# Substitutions in a nanobody directed at a halobacterial SWIM-type domain

The target, a SWIM-type domain-containing protein from Halobacteria, or possibly one domain of it: MSSESIQPDVEPRTVRAATEHMTVIEEAPALFSVTTQSGSEYTVDLREGVCSCHDYRNREPEGGCKHLRRTRMEVGQVDVETLTAELERTASELEMSAEQLEQKAQNFNEEASSLEAAIDRLQEVAR

The starting nanobody: DVQLQASGGGSVQAGGSLRLSCVASQNAFSIKVAGWYRQVPGSQRERVALILDEYIYYAGSVEGRFTISRDNAKNSIYLQMNNLKPEDSAVYYCRAVGSEEYWGQGTQVTVSS

This is the structural model for those sequences.
């Protein structure tokens, strides 16, 4: 049985940027303060595409950390219609994959039941 | 109202060193962002080194060779450039961001092979 993961088309950092609670305040031209739900505060320099957060400092992910991505969303640098369509497509793909996994689980249960029945028959013959 | 004065550029041979300085007319470097950028004519400006809050970032091409530092008592930032290469030749600009964004006038660095 294949257990291949389904990879959504949308970068996970973009999903977190869109869904997590963040307060974005511009403090100077292209310089933003981003405060997370936990109360952590990070500085985003949108002109240079950098952030003071641990993810950016240690990984410098292509396309930015979630704070950079959220800041771009807040200032209108993201095509919301396109992003929404991508998220909807990804949700549909995950729903379809869940249905397929349910069917595979059903098939395995049927196979196990057939083997149990065969074991019972073999045990009767041996008796 | 804040003015940044960059200095320390010049001509050196490859492998040499230079130290750039940037002095602010007021306390501009103590708060959020300070950095050095460079530009070759006809190209976009490139980030070289940046201080964001207390964290320092370097361009990959200069990491290990360049060191940015800040002295708030002197309203200054510096860029120590070691093991210079011809591709480091550019006009170097300093930048500070506090309540507003400020740029220095640039200082030319020329590295000959």
């Amino acid at each position: 049985m294949s257990s291949e993961s389904i990879q959504p088309d949308v970068e996970p950092r973009t999903v977190r940027a869109a869904t997590e609670h963040m307060t974005v305040i511009e403090e100077a031209p292209a310089l933003f303060s981003v405060t997370t739900q936990s109360g952590s505060e990070y500085t985003v320099d949108l002109r240079e595409g950098v952030c003071s957060c641990h993810d950016y400092r240690n990984r410098e992910p292509e396309g930015g950390c979630k704070h950079l991505r959220r800041t771009r969303m807040e200032v209108g640098q993201v095509d919301v219609e396109t992003l929404t369509a991508e998220l909807e497509r990804t949700a549909s793909e995950l729903e379809m994959s869940a249905e397929q996994l349910e069917q595979k689980a059903q098939n395995f249960n049927e196979e196990a039941s057939s083997l149990e029945a065969a074991i019972d028959r073999l045990q009767e013959v041996a008796r | 109202d804040v003015q940044l004065q960059a200095s320390g550029g010049g001509s050196v041979q490859a492998g040499g060193s230079l130290r750039l300085s940037c002095v602010a007319s007021q306390n501009a470097f103590s708060i959020k962002v300070a950095g050095w950028y460079r530009q070759v004519p006809g190209s976009q400006r490139e980030r070289v080194a940046l201080i964001l809050d207390e964290y320092i970032y370097y361009a990959g091409s200069v990491e290990g060779r360049f060191t940015i530092s800040r002295d708030n008592a002197k309203n200054s930032i510096y860029l120590q450039m070691n093991n210079l290469k011809p591709e480091d030749s550019a006009v170097y600009y300093c930048r500070a961001v506090g309540s507003e964004e400020y740029w220095g006038q640039g200082t030319q660095v020329t590295v000959s092979s």

The site spans target strands (Glu27, Ala28, Leu31, Thr43, Asp45, Val50, Cys51), loops (Pro29, Arg47, Glu48, Ser52, Glu60) and helical residues (Tyr56, Arg57). All structures and binding outcomes here are computer predictions rather than measurements. Numbering runs sequentially along each chain and follows no antibody scheme. Each round makes substitutions in the baseline, the best nanobody so far, and is judged against it.

## CDR2 and its partners in CDR3

The first round is L52R/D53T/E101R. In CDR2, Leu52 packs against the target's Thr43, Val50, Cys51 and Ser52, and Asp53 hydrogen-bonds to Thr43; in CDR3, Glu101 forms a salt bridge with target Arg47. The variant ranks far lower and has no reliable pose. Placing a charge on a largely nonpolar patch and turning a salt bridge into a repulsion could each be responsible.

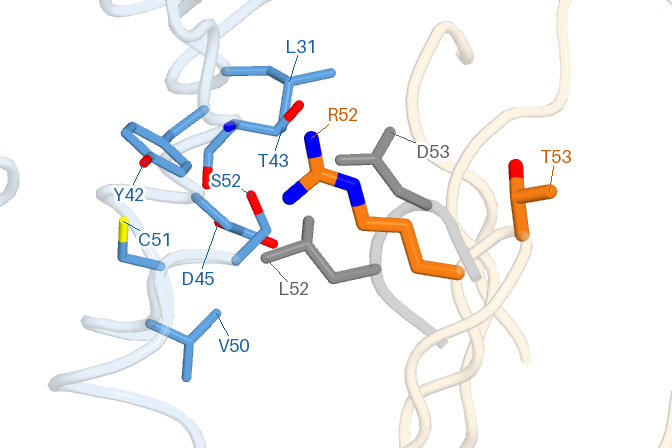
L52R and D53T overlaid on the baseline pose near target Thr43, Val50 and Ser52, with old side chains gray, new ones orange and target residues blue. These views use one predicted model apiece and draw its polar contacts as dashes; the text follows the consensus of the predictions, so the two can differ.

Round two makes Y57W/R95G. The binder's Tyr57, in CDR2, lies against target Tyr56 and Arg57 and hydrogen-bonds to the Cys51 backbone. Arg95, in CDR3, pairs with target Asp45, close to the like charge of target Arg47. The predicted effect is strongly negative, and the complex cannot be placed with confidence. The larger ring may fit poorly, while glycine gives up a salt bridge.

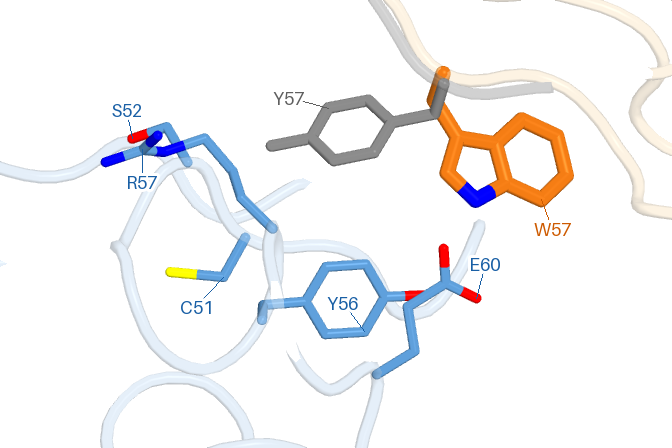
Y57W superimposed on the baseline pose beside target Cys51, Tyr56 and Arg57.

Y55F removes the hydroxyl from a CDR2 tyrosine that rests on target Arg57. The ranking is essentially unchanged. Phenylalanine keeps that contact and also meets target Ser52, so the hydroxyl appears dispensable.

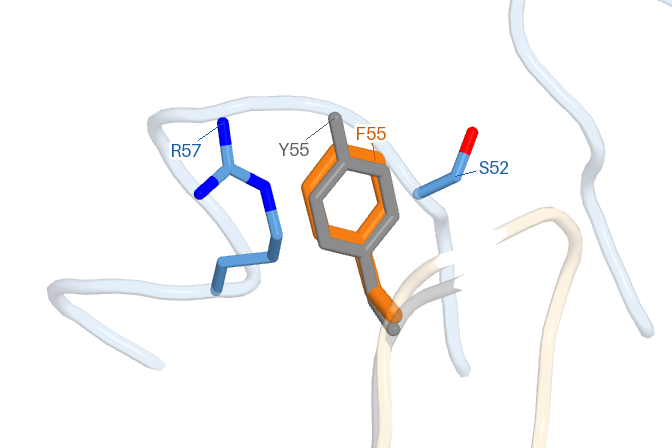
Y55F with target Ser52 and Arg57.

Next, L52I shifts the branch point of the side chain covering target Thr43, Val50, Cys51 and Ser52. The predicted effect is neutral. Isoleucine touches the same residues, the binder's Asp53 reaches target Ser52, and framework Arg47 gains a hydrogen bond to the target's Glu48 backbone. The patch seems to accept either aliphatic shape at this size, but leucine stays in the baseline.

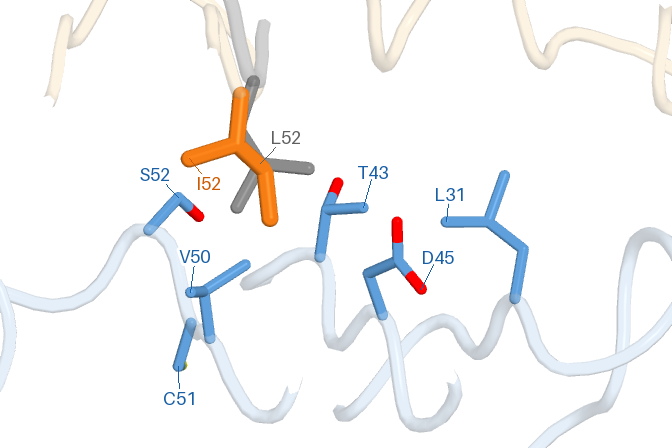
L52I beside target Thr43, Val50, Cys51 and Ser52.

Round five, L52F/Y55H/V97L, changes that same leucine, the tyrosine on target Arg57, and a CDR3 valine that contacts target Leu31. This variant is expected to be a much weaker binder, and its placement is uncertain. Extra bulk at positions 52 and 97 may crowd the interface, though histidine could also contribute.

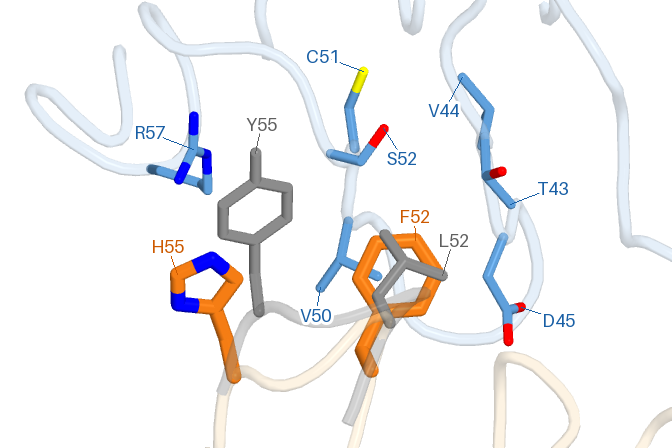
L52F and Y55H near target Thr43, Val50, Ser52 and Arg57.

With Y55Q, the ring lying on target Arg57 gives way to a flexible amide. The design ranks about level with the baseline and is set aside. Like phenylalanine, glutamine contacts target Ser52 and Arg57, suggesting that this position needs no aromatic ring.

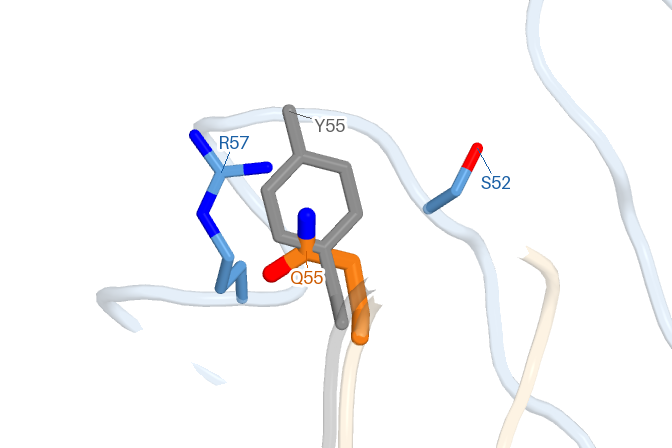
Y55Q with target Ser52 and Arg57.

## The Leu31 edge and the helix

V97Y/G98F/S99W puts aromatic residues along CDR3, where Val97 contacts target Leu31, Gly98 and Ser99 graze Glu27 and Ala28, and Ser99 also brushes Pro29. The predicted effect is negative, with no dependable pose. There may be too little room for so many rings, or the loop may miss the flexibility of glycine.

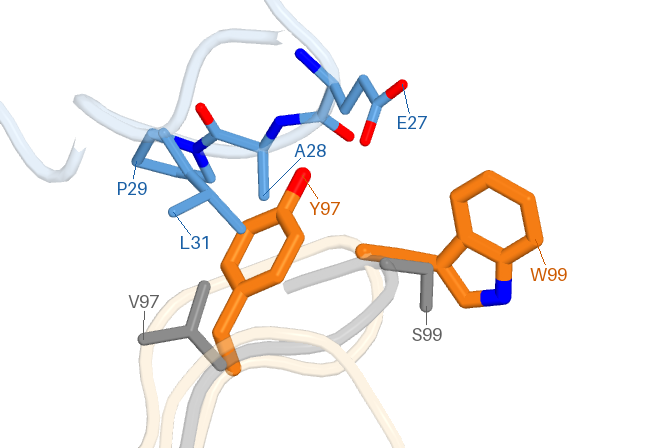
V97Y and S99W overlaid on the baseline pose near target Glu27, Ala28, Pro29 and Leu31.

Round eight, L52P/Y55H, replaces the leucine on the target's Val50 patch and the tyrosine on its Arg57. The variant ranks far below the baseline and finds no convincing placement. Proline is shorter than leucine and constrains the backbone, which could distort CDR2. Since position 55 accepts both phenylalanine and glutamine, proline is the likelier cause, although histidine is never tested alone.

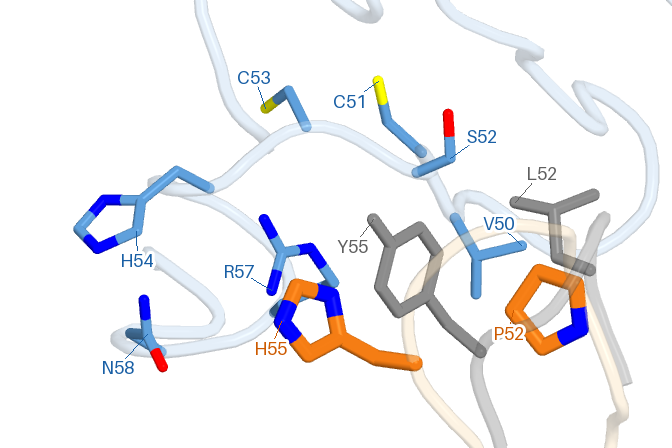
L52P and Y55H superimposed on the baseline pose near target Val50, Ser52 and Arg57.

Y57F takes away the hydroxyl of the tyrosine that hydrogen-bonds to the target's Cys51 backbone and leans on its Tyr56 and Arg57. The result is expected to be a stronger binder and becomes the baseline. The hydrogen bond disappears, the ring keeps both helical contacts, and the binder's Leu50 now touches target Glu48. Packing appears to be what counts here: a partly buried hydroxyl must shed water, and its hydrogen bond may not repay that cost.

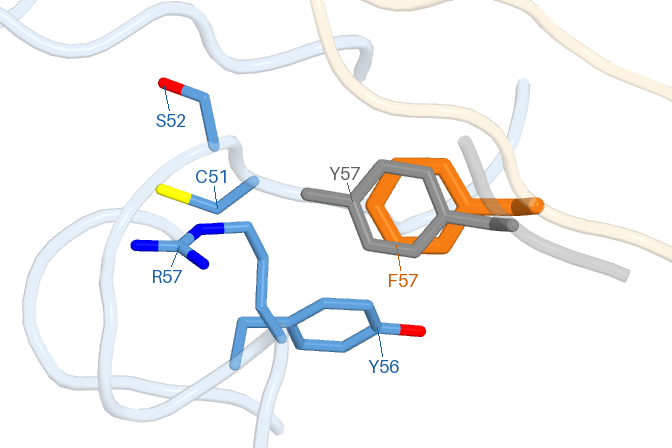
Y57F beside target Cys51, Tyr56 and Arg57.

## The rim of the interface

Round ten, D53V/E101Q, removes two negative charges, the aspartate hydrogen-bonded to target Thr43 and the glutamate paired with target Arg47. The variant ranks higher, and both substitutions are carried forward. Val53 packs against Thr43, whose methyl group suits a nonpolar neighbor, while Gln101 only skims target Pro29 and Arg47. Less negative charge may also help against an acidic target, but the two contributions cannot be separated.

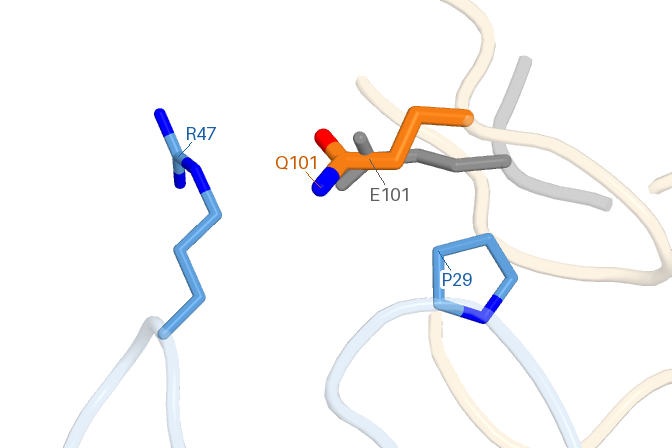
E101Q with target Pro29 and Arg47.

A28I/E100R alters a CDR1 alanine with no lasting target contact and a CDR3 glutamate that brushes target Pro29. The predicted effect is negligible, and the baseline stands. Ile28 remains out of contact and Arg100 is just as marginal as the glutamate, which probably explains why even a charge reversal matters little.

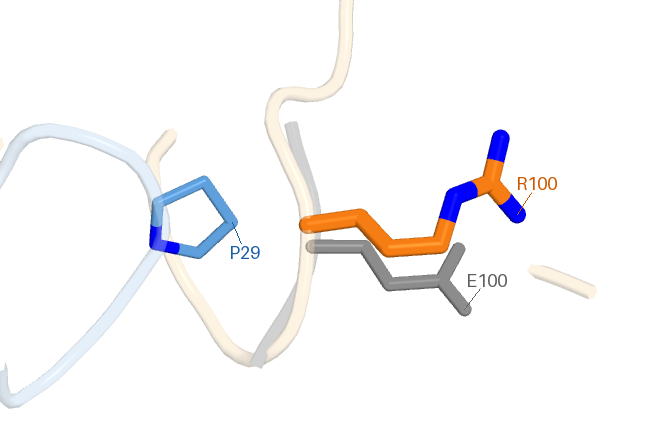
E100R near target Pro29.

Round twelve is F29S/I56P/G98A. Neither Phe29 in CDR1 nor Ile56 in CDR2 touches the target steadily, and Gly98 only grazes target Ala28 and Pro29. The predicted effect is positive, making this the new baseline. Ser29 and Pro56 stay off the target and Ala98 just reaches its Ala28, so direct contacts do not explain the gain.

The interface does shift elsewhere. The binder's Tyr37 gains a hydrogen bond to target Arg47, and Phe57 reaches target Val50. The binder's Leu50 leaves Val50, Trp103 leaves target Arg47, and Arg95 loses its salt bridge to Asp45, pairing with target Glu48 in the new baseline. Proline and alanine may stiffen their loops, but no single substitution can be credited.

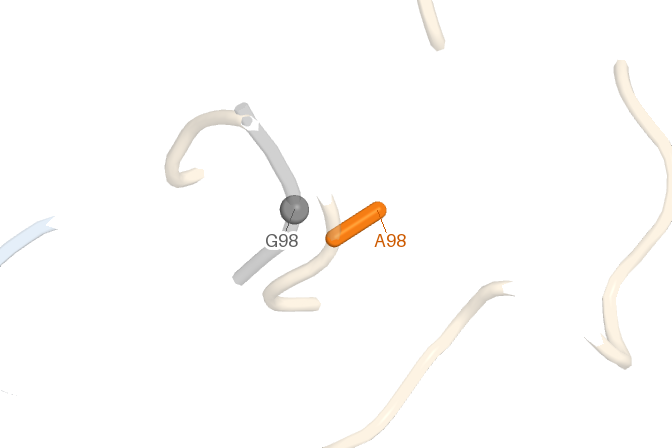
G98A, with no target residue near enough to be drawn.

## The nonpolar patches and the Arg47–Glu48 loop

L52A/R95L shortens the leucine on the target's Val50 patch and replaces the arginine that bridges to target Glu48 while packing against the like-charged Arg47. The design is expected to be a far weaker binder, and no trustworthy pose emerges. Alanine probably leaves the patch uncovered, and leucine cannot form the salt bridge.

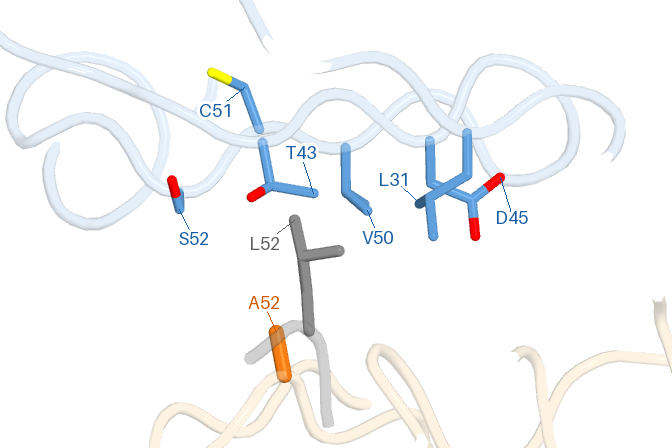
L52A overlaid on the baseline pose near target Thr43, Val50, Cys51 and Ser52.

L52S/R95Y/A98L changes those two residues again, along with the alanine at the edge of target Ala28. It too ranks much lower, with its position on the target unresolved. Serine is small and polar, and tyrosine lacks the charge to pair with Glu48. The same two losses may be at work, with an unknown contribution from Leu98.

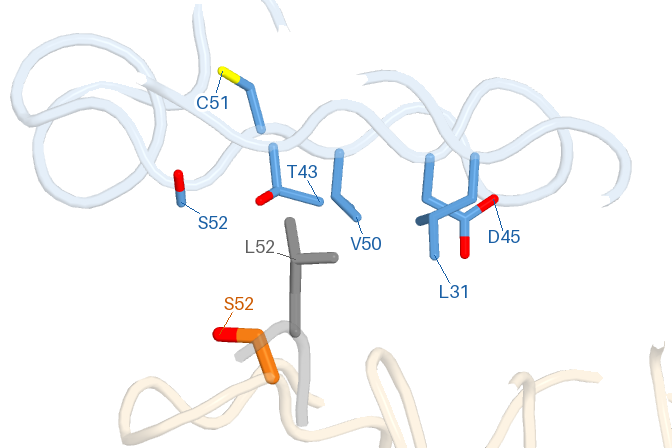
L52S superimposed on the baseline pose near target Thr43, Val50, Cys51 and Ser52.

Round fifteen, K32F/V33G, turns to CDR1, where Lys32 and Val33 both rest on target Leu31. The predicted effect is negative. Phe32 contacts target Ala28 and Leu31, but Gly33 hardly reaches Leu31. The binder's Val97 gains contact with that leucine, and Leu52 trades target Ser52 for Asp45. Losing the valine's packing is a plausible cause, as is losing a positive charge near target Glu27, with which Lys32 pairs in the starting design.

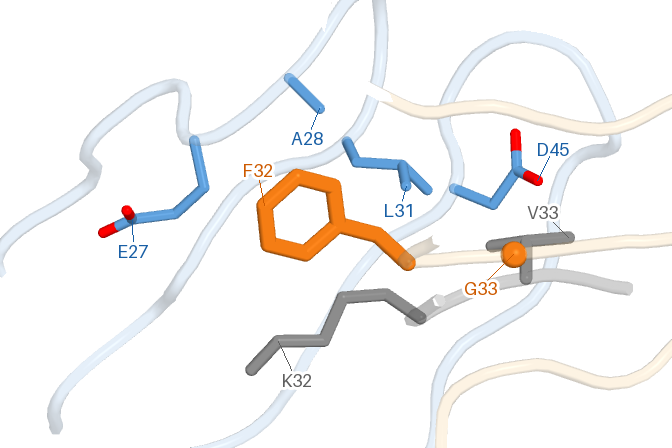
K32F and V33G near target Glu27, Ala28 and Leu31.

A98S adds a hydroxyl to the CDR3 alanine that skims target Ala28. The ranking hardly moves, and alanine is kept. Serine makes only glancing contact with target Glu27 and Ala28, so either small residue seems to serve.

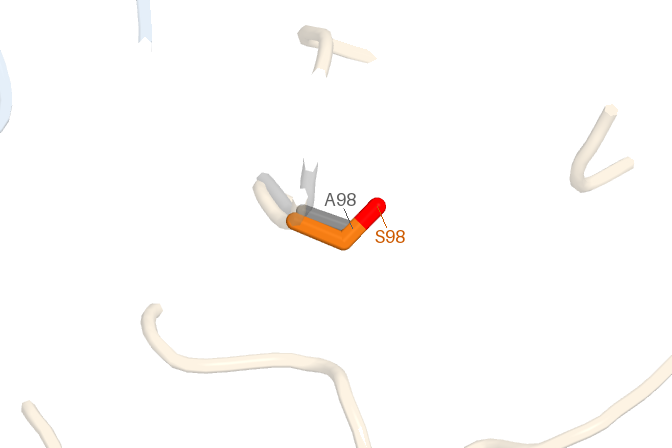
A98S, with no target residue close enough to show.

R95G, now made alone, removes the side chain that pairs with target Glu48 and lies against target Arg47. The variant ranks lower and is dropped. Gly95 has no steady contact, and a new hydrogen bond from Gln101 to target Arg47 does not make up the difference. The arginine thus appears useful despite its like-charged neighbor, probably through its salt bridge and packing, although glycine may also loosen CDR3.

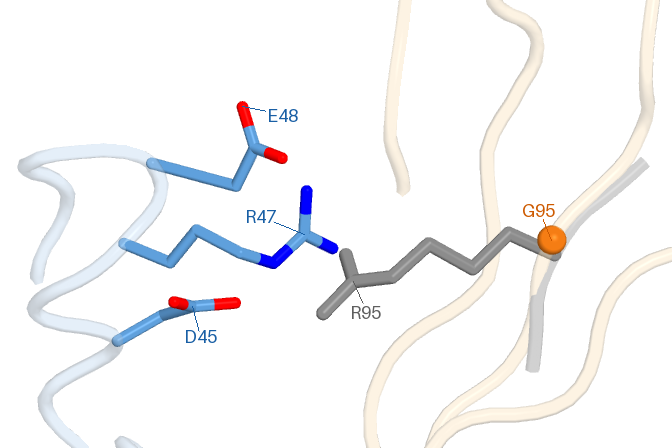
R95G with target Asp45, Arg47 and Glu48.

## The resulting complex

The best design is the round-twelve baseline, which carries F29S/D53V/I56P/Y57F/G98A/E101Q. It is expected to be a much stronger binder than the starting nanobody, and its modelled interface is moderately confident.

Its sequence: DVQLQASGGGSVQAGGSLRLSCVASQNASSIKVAGWYRQVPGSQRERVALILVEYPFYAGSVEGRFTISRDNAKNSIYLQMNNLKPEDSAVYYCRAVASEQYWGQGTQVTVSS

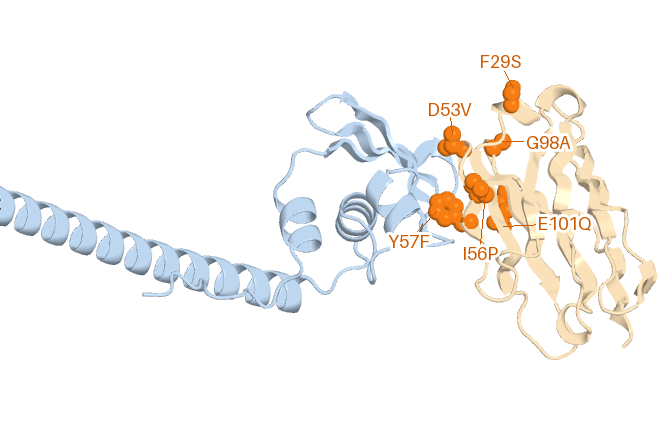
The final complex, with the target pale blue, the binder pale orange and side chains that differ from the start as orange spheres.

## What the target asks of a binder

The predictions favor a nonpolar CDR2 core. Binder position 52 covers target Thr43, Val50, Cys51 and Ser52, and suits leucine or isoleucine. Position 57 prefers phenylalanine to tyrosine against target Val50, Tyr56 and Arg57, the only gain traced to a single substitution. Valine at 53, on target Thr43, is favored together with a neutral glutamine at 101.

Around this core, the predictions favor arginine at 95 beside target Glu48, which framework Tyr37, Arg47 and Leu50 also engage, and keeping Lys32 and Val33 on target Leu31. Position 55 accepts tyrosine, phenylalanine or glutamine, 98 accepts alanine or serine, and 28 and 100 appear permissive. Ser29 and Pro56 accompany Ala98 in a predicted gain without steadily touching the target.

The clearest substitution to avoid is glycine at 95. Small, charged or aromatic residues and proline at 52, tryptophan at 57, and a run of aromatics across 97–99 also appear only in lower-ranking designs, though always in combination, so their individual costs remain uncertain.